# Editing an antibody Fv against an SsgA family regulator

The target was an SsgA family sporulation/cell division regulator from Actinomycetes.

Target sequence: MTASTISYPLALRLLDEGDAERYIQAELRYSAADPLAVTAVFDTTAREPVPWVFARDLLSAGLDQPSGKGDINIWPALDSHGMPTVRIRLRSPEGDAVLEAPSSAVEDFLIQTWTLVPTGIEGRLLSIDAVLDSLLDRT

Starting VH and VL, each numbered sequentially along its own chain: VH: EVQLQQSGTVLARPGASVKMSCEASGYTSTDHLYHWLKKRPGQGLEWIGTIALDSGVISYNQRFKGKAKLTAVTSTSTAYMELSSLTNEDSAVYYCTRYSDGSTSSLGFEYWGQGTTLTVSS VL: DIQMTQTTSSLSASLGDRVTISCRASQDIFDQLTWYQQKPDGTVKLLIYYATKLGSGVPSRFSGSGSGTDYSLTISNLEQEDVANYFCQQVLSIGKTFGGGTKLEIK

Predicted complex (target, then binder):
Amino acid sequence: MTASTISYPLALRLLDEGDAERYIQAELRYSAADPLAVTAVFDTTAREPVPWVFARDLLSAGLDQPSGKGDINIWPALDSHGMPTVRIRLRSPEGDAVLEAPSSAVEDFLIQTWTLVPTGIEGRLLSIDAVLDSLLDRT
Amino acid sequence: EVQLQQSGTVLARPGASVKMSCEASGYTSTDHLYHWLKKRPGQGLEWIGTIALDSGVISYNQRFKGKAKLTAVTSTSTAYMELSSLTNEDSAVYYCTRYSDGSTSSLGFEYWGQGTTLTVSS
Amino acid sequence: DIQMTQTTSSLSASLGDRVTISCRASQDIFDQLTWYQQKPDGTVKLLIYYATKLGSGVPSRFSGSGSGTDYSLTISNLEQEDVANYFCQQVLSIGKTFGGGTKLEIK
Repeated sequence: MTASTISYPLALRLLDEGDAERYIQAELRYSAADPLAVTAVFDTTAREPVPWVFARDLLSAGLDQPSGKGDINIWPALDSHGMPTVRIRLRSPEGDAVLEAPSSAVEDFLIQTWTLVPTGIEGRLLSIDAVLDSLLDRT
Repeated sequence: EVQLQQSGTVLARPGASVKMSCEASGYTSTDHLYHWLKKRPGQGLEWIGTIALDSGVISYNQRFKGKAKLTAVTSTSTAYMELSSLTNEDSAVYYCTRYSDGSTSSLGFEYWGQGTTLTVSS
Repeated sequence: DIQMTQTTSSLSASLGDRVTISCRASQDIFDQLTWYQQKPDGTVKLLIYYATKLGSGVPSRFSGSGSGTDYSLTISNLEQEDVANYFCQQVLSIGKTFGGGTKLEIK
């Protein structure tokens, strides 16, 4: 079995009440082995990165309109230079955070994921991967 | 502290065009956006559009495309709004605003100009 | 467009009263709500952001609450200086929209 993966590093602006701009390093990940989902991994000041898994379609919808329910909300915005951005609200028992990425970076990542696994065929790949895993384990 | 000074009261005839200004002074933030709002008596504020002073990028409320034209001059920290083909519906007070400094910039308008009153007499 | 509604256009209260002003959004705005105070001289001050957080220099007698589509501004221990128009704004969408305002007067 060969799983194709995408790793897209980016810096996210943390929106809080401070005067200084704060940035968090993050990585967007996508795997053909889990083709409906994306993973965002946030590298905080804590030693362990924090992964968040959500639907690829939720991220793409958030480019154009408010998207998401529950702990993850995604919507379009503008940065301090008037350029298009995507905002992501993450809710956890420890509190809420709002992060901002350039829309162009999120679009670039999504285009790479759609090149790997086009929209509408994700379910076929899950079935194919299961069959391939079974065949490769025969030794 | 940012201070926003708007141009004075305007009296105009229907069909005319007017251009009003908003000049910033004081500490400049990393936020480069100027926002224009319309206030008519008995109605809530309406967002007209936003211009970035540094990049010149503009975002319009769809309802004001063709009515409003936003420009800016970076060297004087001045934003401009031109309203064209004036009607009685354009009679309003117009505000320029800016967001809070730093990471809170999209949370609300902290800095407000004094407003420019436009009266269109028919 | 996300519509913001303040059904009460004016409100009279006595000094020392506790008053509550309501604001409703046409859809969930993810707590992206800001409250403003406009004094009779026309000056505007940001009171509350993120639905509940006090703006810079805002007295603690002001507080914000709510979530989803329903939000409130509460003024405890009403003072003469609180005579103003109070309005809400959703800051979720780029096409920003505002409530119609609630004028507060002292009887």

All structures and binding effects here were computed and would need confirming by experiment.

## 1. VH V57R/L107R

The change was VH V57R/L107R, and the predicted hold on the target was tighter. In CDR-H2, VH V57 had rested against target G82; arginine kept that contact, hydrogen-bonded to its backbone and reached target M83. In CDR-H3, VH L107 had lacked a steady partner, whereas arginine formed a salt bridge with target D16.

The long, polar side chains probably outweighed a lost hydrogen bond from VH S106 to target R87, though neither edit was tested alone. This design became the parent.

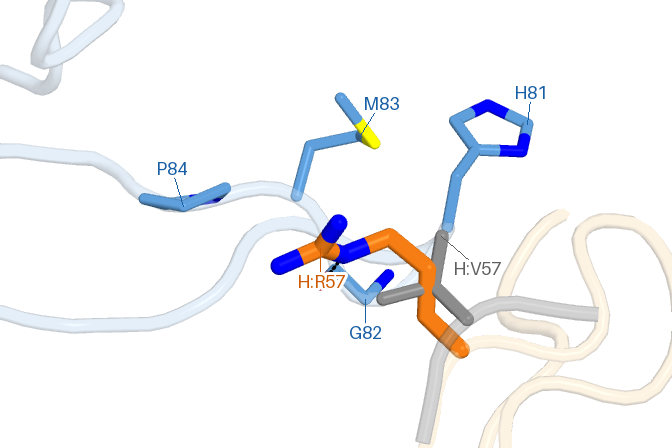
VH V57R is shown near target G82 and M83, with the old side chain gray, the new one orange and target residues blue. Dashes in these pictures mark polar contacts in a single prediction; the description keeps to bonds found in a majority of the models.

## 2. VH T104G/S105I

VH T104G/S105I, applied to the parent, yielded a looser predicted binder. In CDR-H3, glycine gave up threonine's faint contact with target D16, while isoleucine traded serine's hydrogen bond to target R87 for contact with target S80. VH D31 also lost its contact with that serine. The missing hydrogen bond or a floppier loop could have been responsible, and the parent was kept.

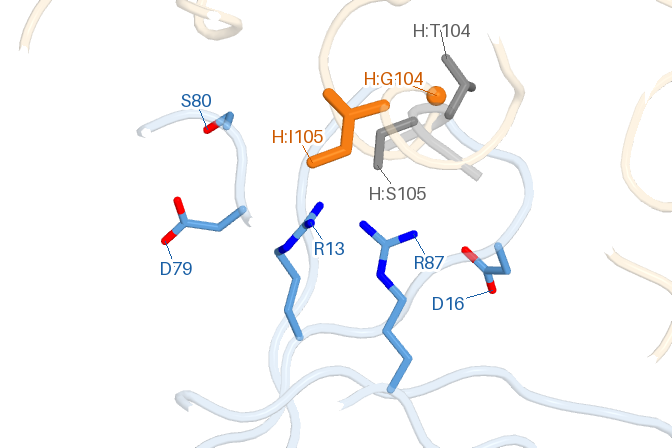
VH T104G/S105I is shown with target D16, S80 and R87.

## 3. VH T30Y/T104V

The computed reading of VH T30Y/T104V was a probable loss in affinity. VH T30, in CDR-H1, had only grazed target E21 and S80; tyrosine lay against the former and hydrogen-bonded through its backbone to the latter. Valine at VH 104 exchanged a slight touch on target D16 for contact with D79 and S80 and a backbone hydrogen bond to R87.

Losses elsewhere may have outweighed these gains: VH D31, VH G102 and VL I94 let go of target S80, R13 and P76, respectively. Neither edit was retained.

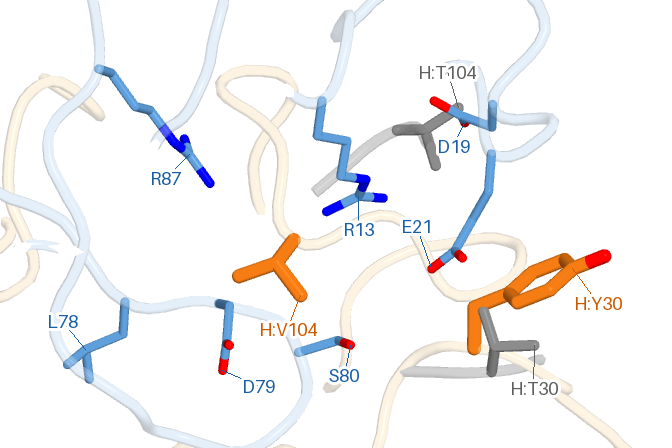
VH T30Y/T104V is shown near target E21, D79, S80 and R87, with the old binder laid onto the new pose.

## 4. VL F30H/Y50R

With VL F30H/Y50R, the binder was predicted to bind far less avidly. VL F30, in CDR-L1, had covered target P66, N73 and W75, but the smaller, more polar histidine reached only N73 of these. Arginine at VL 50, in CDR-L2, made a salt bridge with target D16 where tyrosine had had no steady contact. Uncovering the proline and tryptophan plausibly cost more than the bridge returned. The parent stayed.

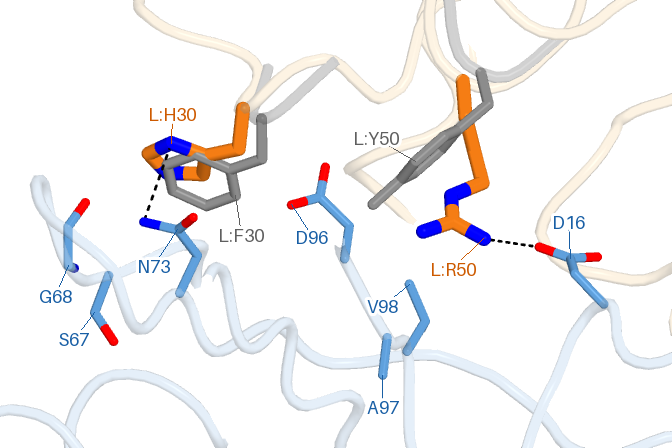
VL F30H/Y50R is shown with target D16, N73 and V98.

## 5. VH D31V/D54G

The predicted effect of VH D31V/D54G on binding was strongly unfavorable. In the parent, VH D31 in CDR-H1 touched target S80, and VH D54 in CDR-H2 leaned against and hydrogen-bonded to target H81. The variant could not be placed reliably, so its contacts were unknown. A weakened grip on this target loop was only a possible explanation, and both edits were dropped.

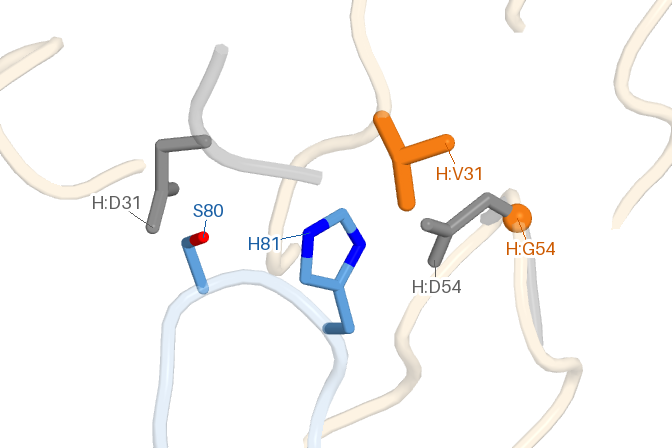
VH D31V/D54G is shown beside target S80 and H81, with the variant laid onto the parent's pose.

## 6. VH T30D/T104I

The change was VH T30D/T104I, and the modelled hold was looser. Aspartate at VH 30 turned a glancing contact with target E21 into a close approach of negative charges. Isoleucine at VH 104 pressed more fully against target D16, offering that carboxylate no polar partner. Either mismatch could have hurt, as could a lost backbone hydrogen bond from VL L92 to target W75. The parent was kept.

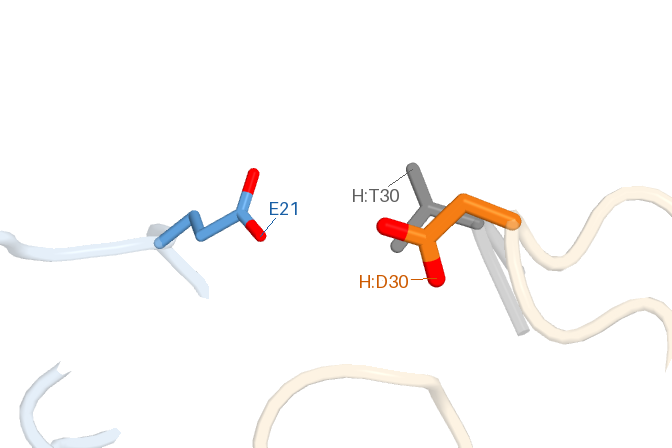
VH T30D is shown beside target E21.

## 7. VH S103D/VL L92F

VH S103D/VL L92F yielded a far looser predicted binder. VH S103, in CDR-H3, had hydrogen-bonded to the backbone of target D16 and D19; aspartate lost those bonds, perhaps repelled by the acidic loop. In CDR-L3, phenylalanine kept leucine's contact with target P66 and W75 and added N73, but VL F30 lost P66 and W75, suggesting crowding. Neither edit went forward.

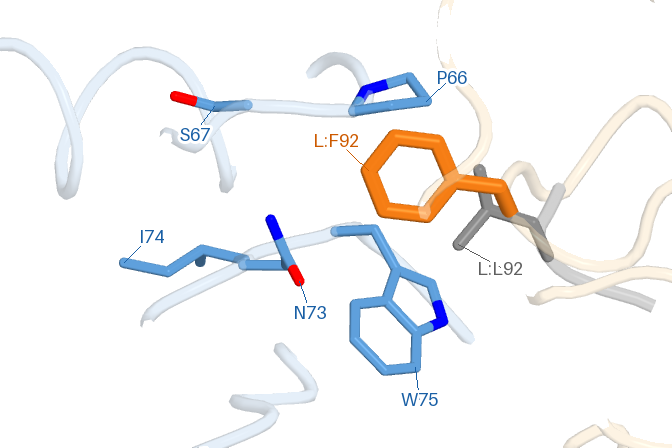
VL L92F is shown with target P66, N73 and W75.

## 8. VH S106T/VL Y50V

For VH S106T/VL Y50V, the prediction suggested no real difference in affinity. Threonine in CDR-H3 settled against target L15, where serine had merely brushed target D16 and R87. Neither tyrosine nor valine at VL 50 made steady contact in this comparison, which may explain the tolerance. The parent remained.

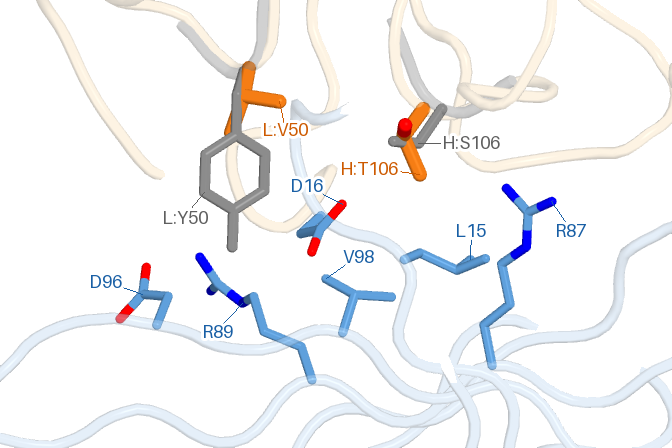
VH S106T/VL Y50V is shown with target L15, D16, R87 and V98.

## 9. VH D31N/Y99D

With VH D31N/Y99D, the binder was expected to bind more avidly. Aspartate at VH 31 had rested against target S80, whereas asparagine hydrogen-bonded to it through its own backbone. VH 99, in CDR-H3, had no steady target contact before or after, and VH H32 lost its contacts with target S80 and H81.

These contacts did not clearly explain the gain, and neither edit could be credited alone. This design became the parent.

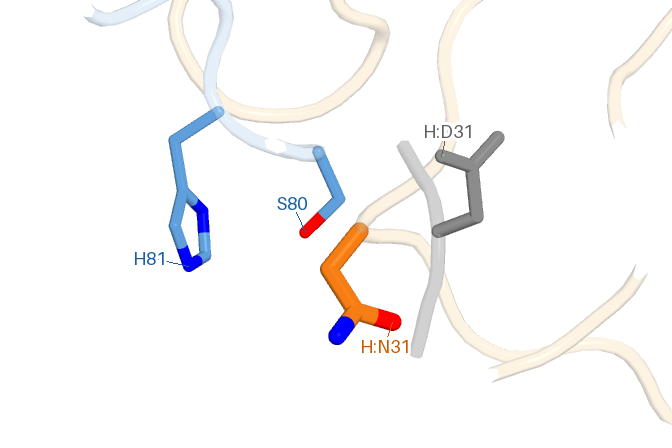
VH D31N is shown near target S80 and H81, with the old binder laid onto the new pose.

## 10. VH S55T/S105I

The computed effect of VH S55T/S105I on binding was essentially null. Threonine in CDR-H2 preserved serine's hydrogen bond to the backbone of target H81 and nestled against that residue, while VH D54 lost its packing there. In this parent VH S105 only skimmed target R13 and R87, and isoleucine only skimmed target L15, so little seemed to be at stake. The edits were not kept.

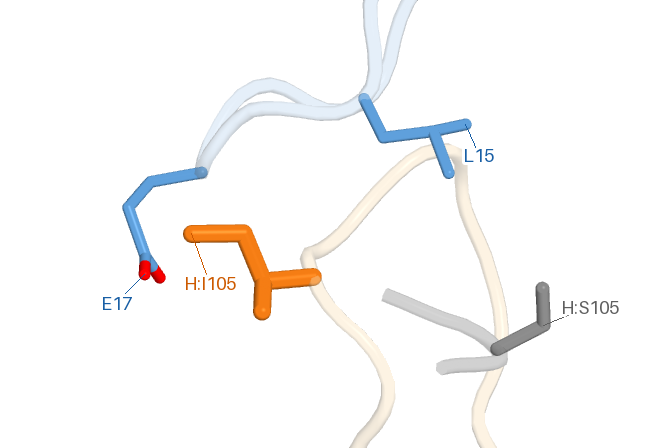
VH S105I is shown near target L15 and E17, with the old binder laid onto the new pose.

## 11. VH L33H/VL Y49G

The change was VH L33H/VL Y49G, and the predicted hold was neither tighter nor looser. Histidine in CDR-H1 kept leucine's contact with target S80 and hydrogen-bonded to the backbone of target D79, but VH N31 lost its bond to S80. Glycine in the VL framework removed a marginal contact with target D16. Gains and losses apparently balanced, and the parent stayed.

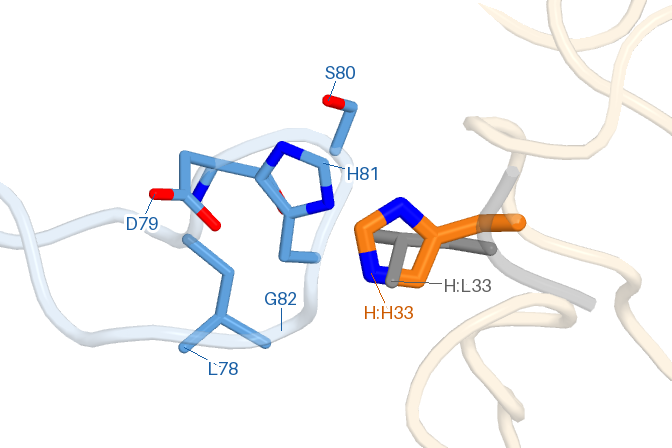
VH L33H is shown with target D79, S80 and H81.

## 12. VH S105Y/VL L92D

VH S105Y/VL L92D yielded a much looser modelled binder. Tyrosine at VH 105 reached target V98 in place of serine's faint contacts. Aspartate at VL 92 kept target P66 but lost W75, the pose shifted, and VL F30 lost target W75 and R89. A short, charged side chain probably suited the tryptophan surface poorly. Both edits were discarded.

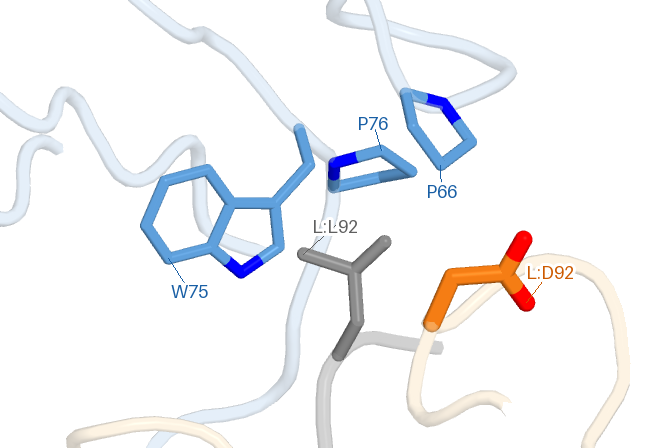
VL L92D is shown with target P66, W75 and P76.

## 13. VH R57Y/VL F30Y

The computed reading of VH R57Y/VL F30Y was a probable loss in affinity. Tyrosine at VH 57 kept target G82 but exchanged M83 for L78. Tyrosine at VL 30 retained phenylalanine's contacts and added hydrogen bonds to the backbone of target S67 and G68. The contacts gave no clear reason for the decline, though removing arginine or stripping water from a hydroxyl might have contributed. The parent was kept.

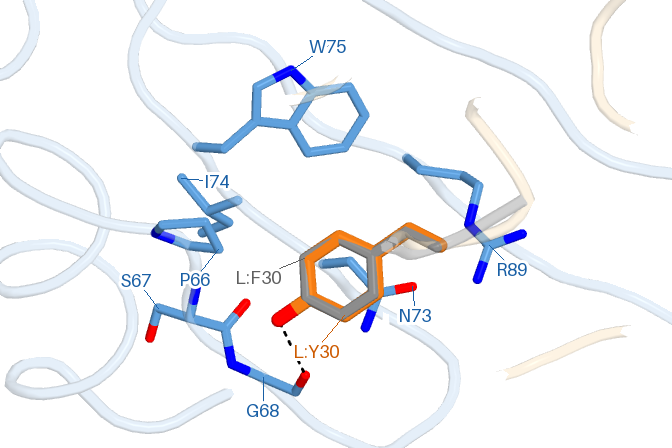
VL F30Y is shown with target P66, S67, G68, N73 and W75.

## 14. VH S55G/S105R

With VH S55G/S105R, the binder was predicted to bind far less avidly. Glycine removed the hydrogen bond from VH 55 to the backbone of target H81. Arginine at the lightly engaged VH 105 reached target L15 and V98 but approached the positive target R89. It also bonded to the backbone of target D16, while VH S103 lost that bond. Repulsion and the missing hydroxyl were both plausible costs, and the parent remained.

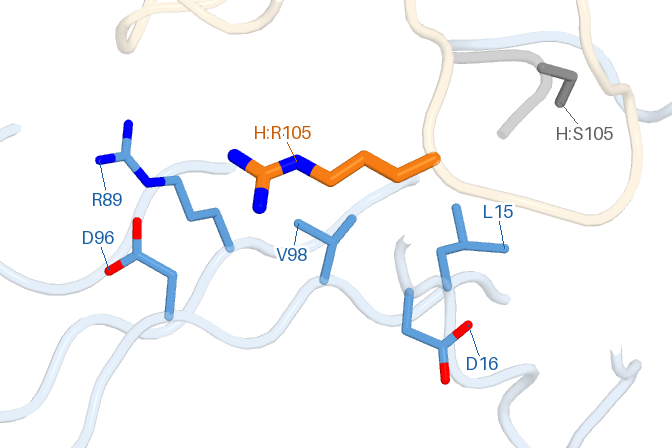
VH S105R is shown near target L15, D16, R89 and V98, with the old binder laid onto the new pose.

## 15. VL Q27L/L92F

The predicted effect of VL Q27L/L92F on binding was strongly unfavorable. Leucine in CDR-L1 lost glutamine's slight touch on target P66. Phenylalanine at VL 92 again covered target P66, N73 and W75 while VL F30 lost P66 and W75, and VH S103 lost its backbone bond to target D16. The echo of design 7 supported crowding, although VL L92F was never tested alone. Neither edit was retained.

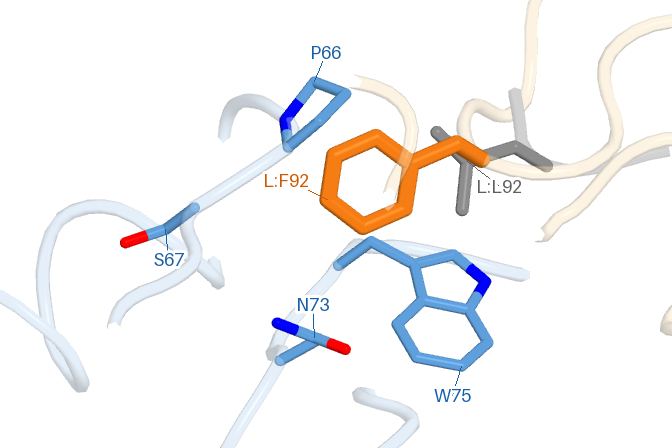
VL L92F is shown with target P66, S67, N73 and W75.

## What this target wanted from a binder

Design 9 was the best overall, carrying VH D31N/V57R/Y99D/L107R with VL unchanged. It was predicted to bind far better than the start, through a confidently modelled interface.

Final sequence: VH: EVQLQQSGTVLARPGASVKMSCEASGYTSTNHLYHWLKKRPGQGLEWIGTIALDSGRISYNQRFKGKAKLTAVTSTSTAYMELSSLTNEDSAVYYCTRDSDGSTSSRGFEYWGQGTTLTVSS VL: DIQMTQTTSSLSASLGDRVTISCRASQDIFDQLTWYQQKPDGTVKLLIYYATKLGSGVPSRFSGSGSGTDYSLTISNLEQEDVANYFCQQVLSIGKTFGGGTKLEIK

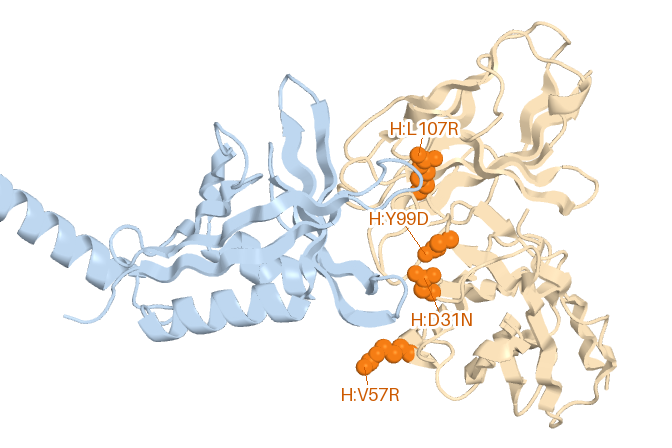
The final complex is shown with the target pale blue, the binder pale orange and side chains differing from the start as orange spheres.

At target P66 and W75, the predictions favored phenylalanine at VL 30 beside a medium-sized aliphatic leucine at VL 92. VL Q32 and I94 extended this patch, and VL D31 paired with target R89. Around target S80 to M83, they favored VH N31 (introduced with VH D99), a hydrogen-bonding aspartate at VH 54, a small hydroxyl side chain at VH 55 and arginine at VH 57. At the acidic loop around target D16, they favored a small, neutral VH S103 for backbone hydrogen bonds and a positive VH R107.

The predictions argued against histidine at VL 30, a larger ring or negative charge at VL 92, glycine at VH 54 or 55, the replacements tried for VH T104, and like charges near target D16, E21 or R89. Because edits came in pairs, each preference remained an inference. Added contacts often failed to improve predicted binding when established ones were lost.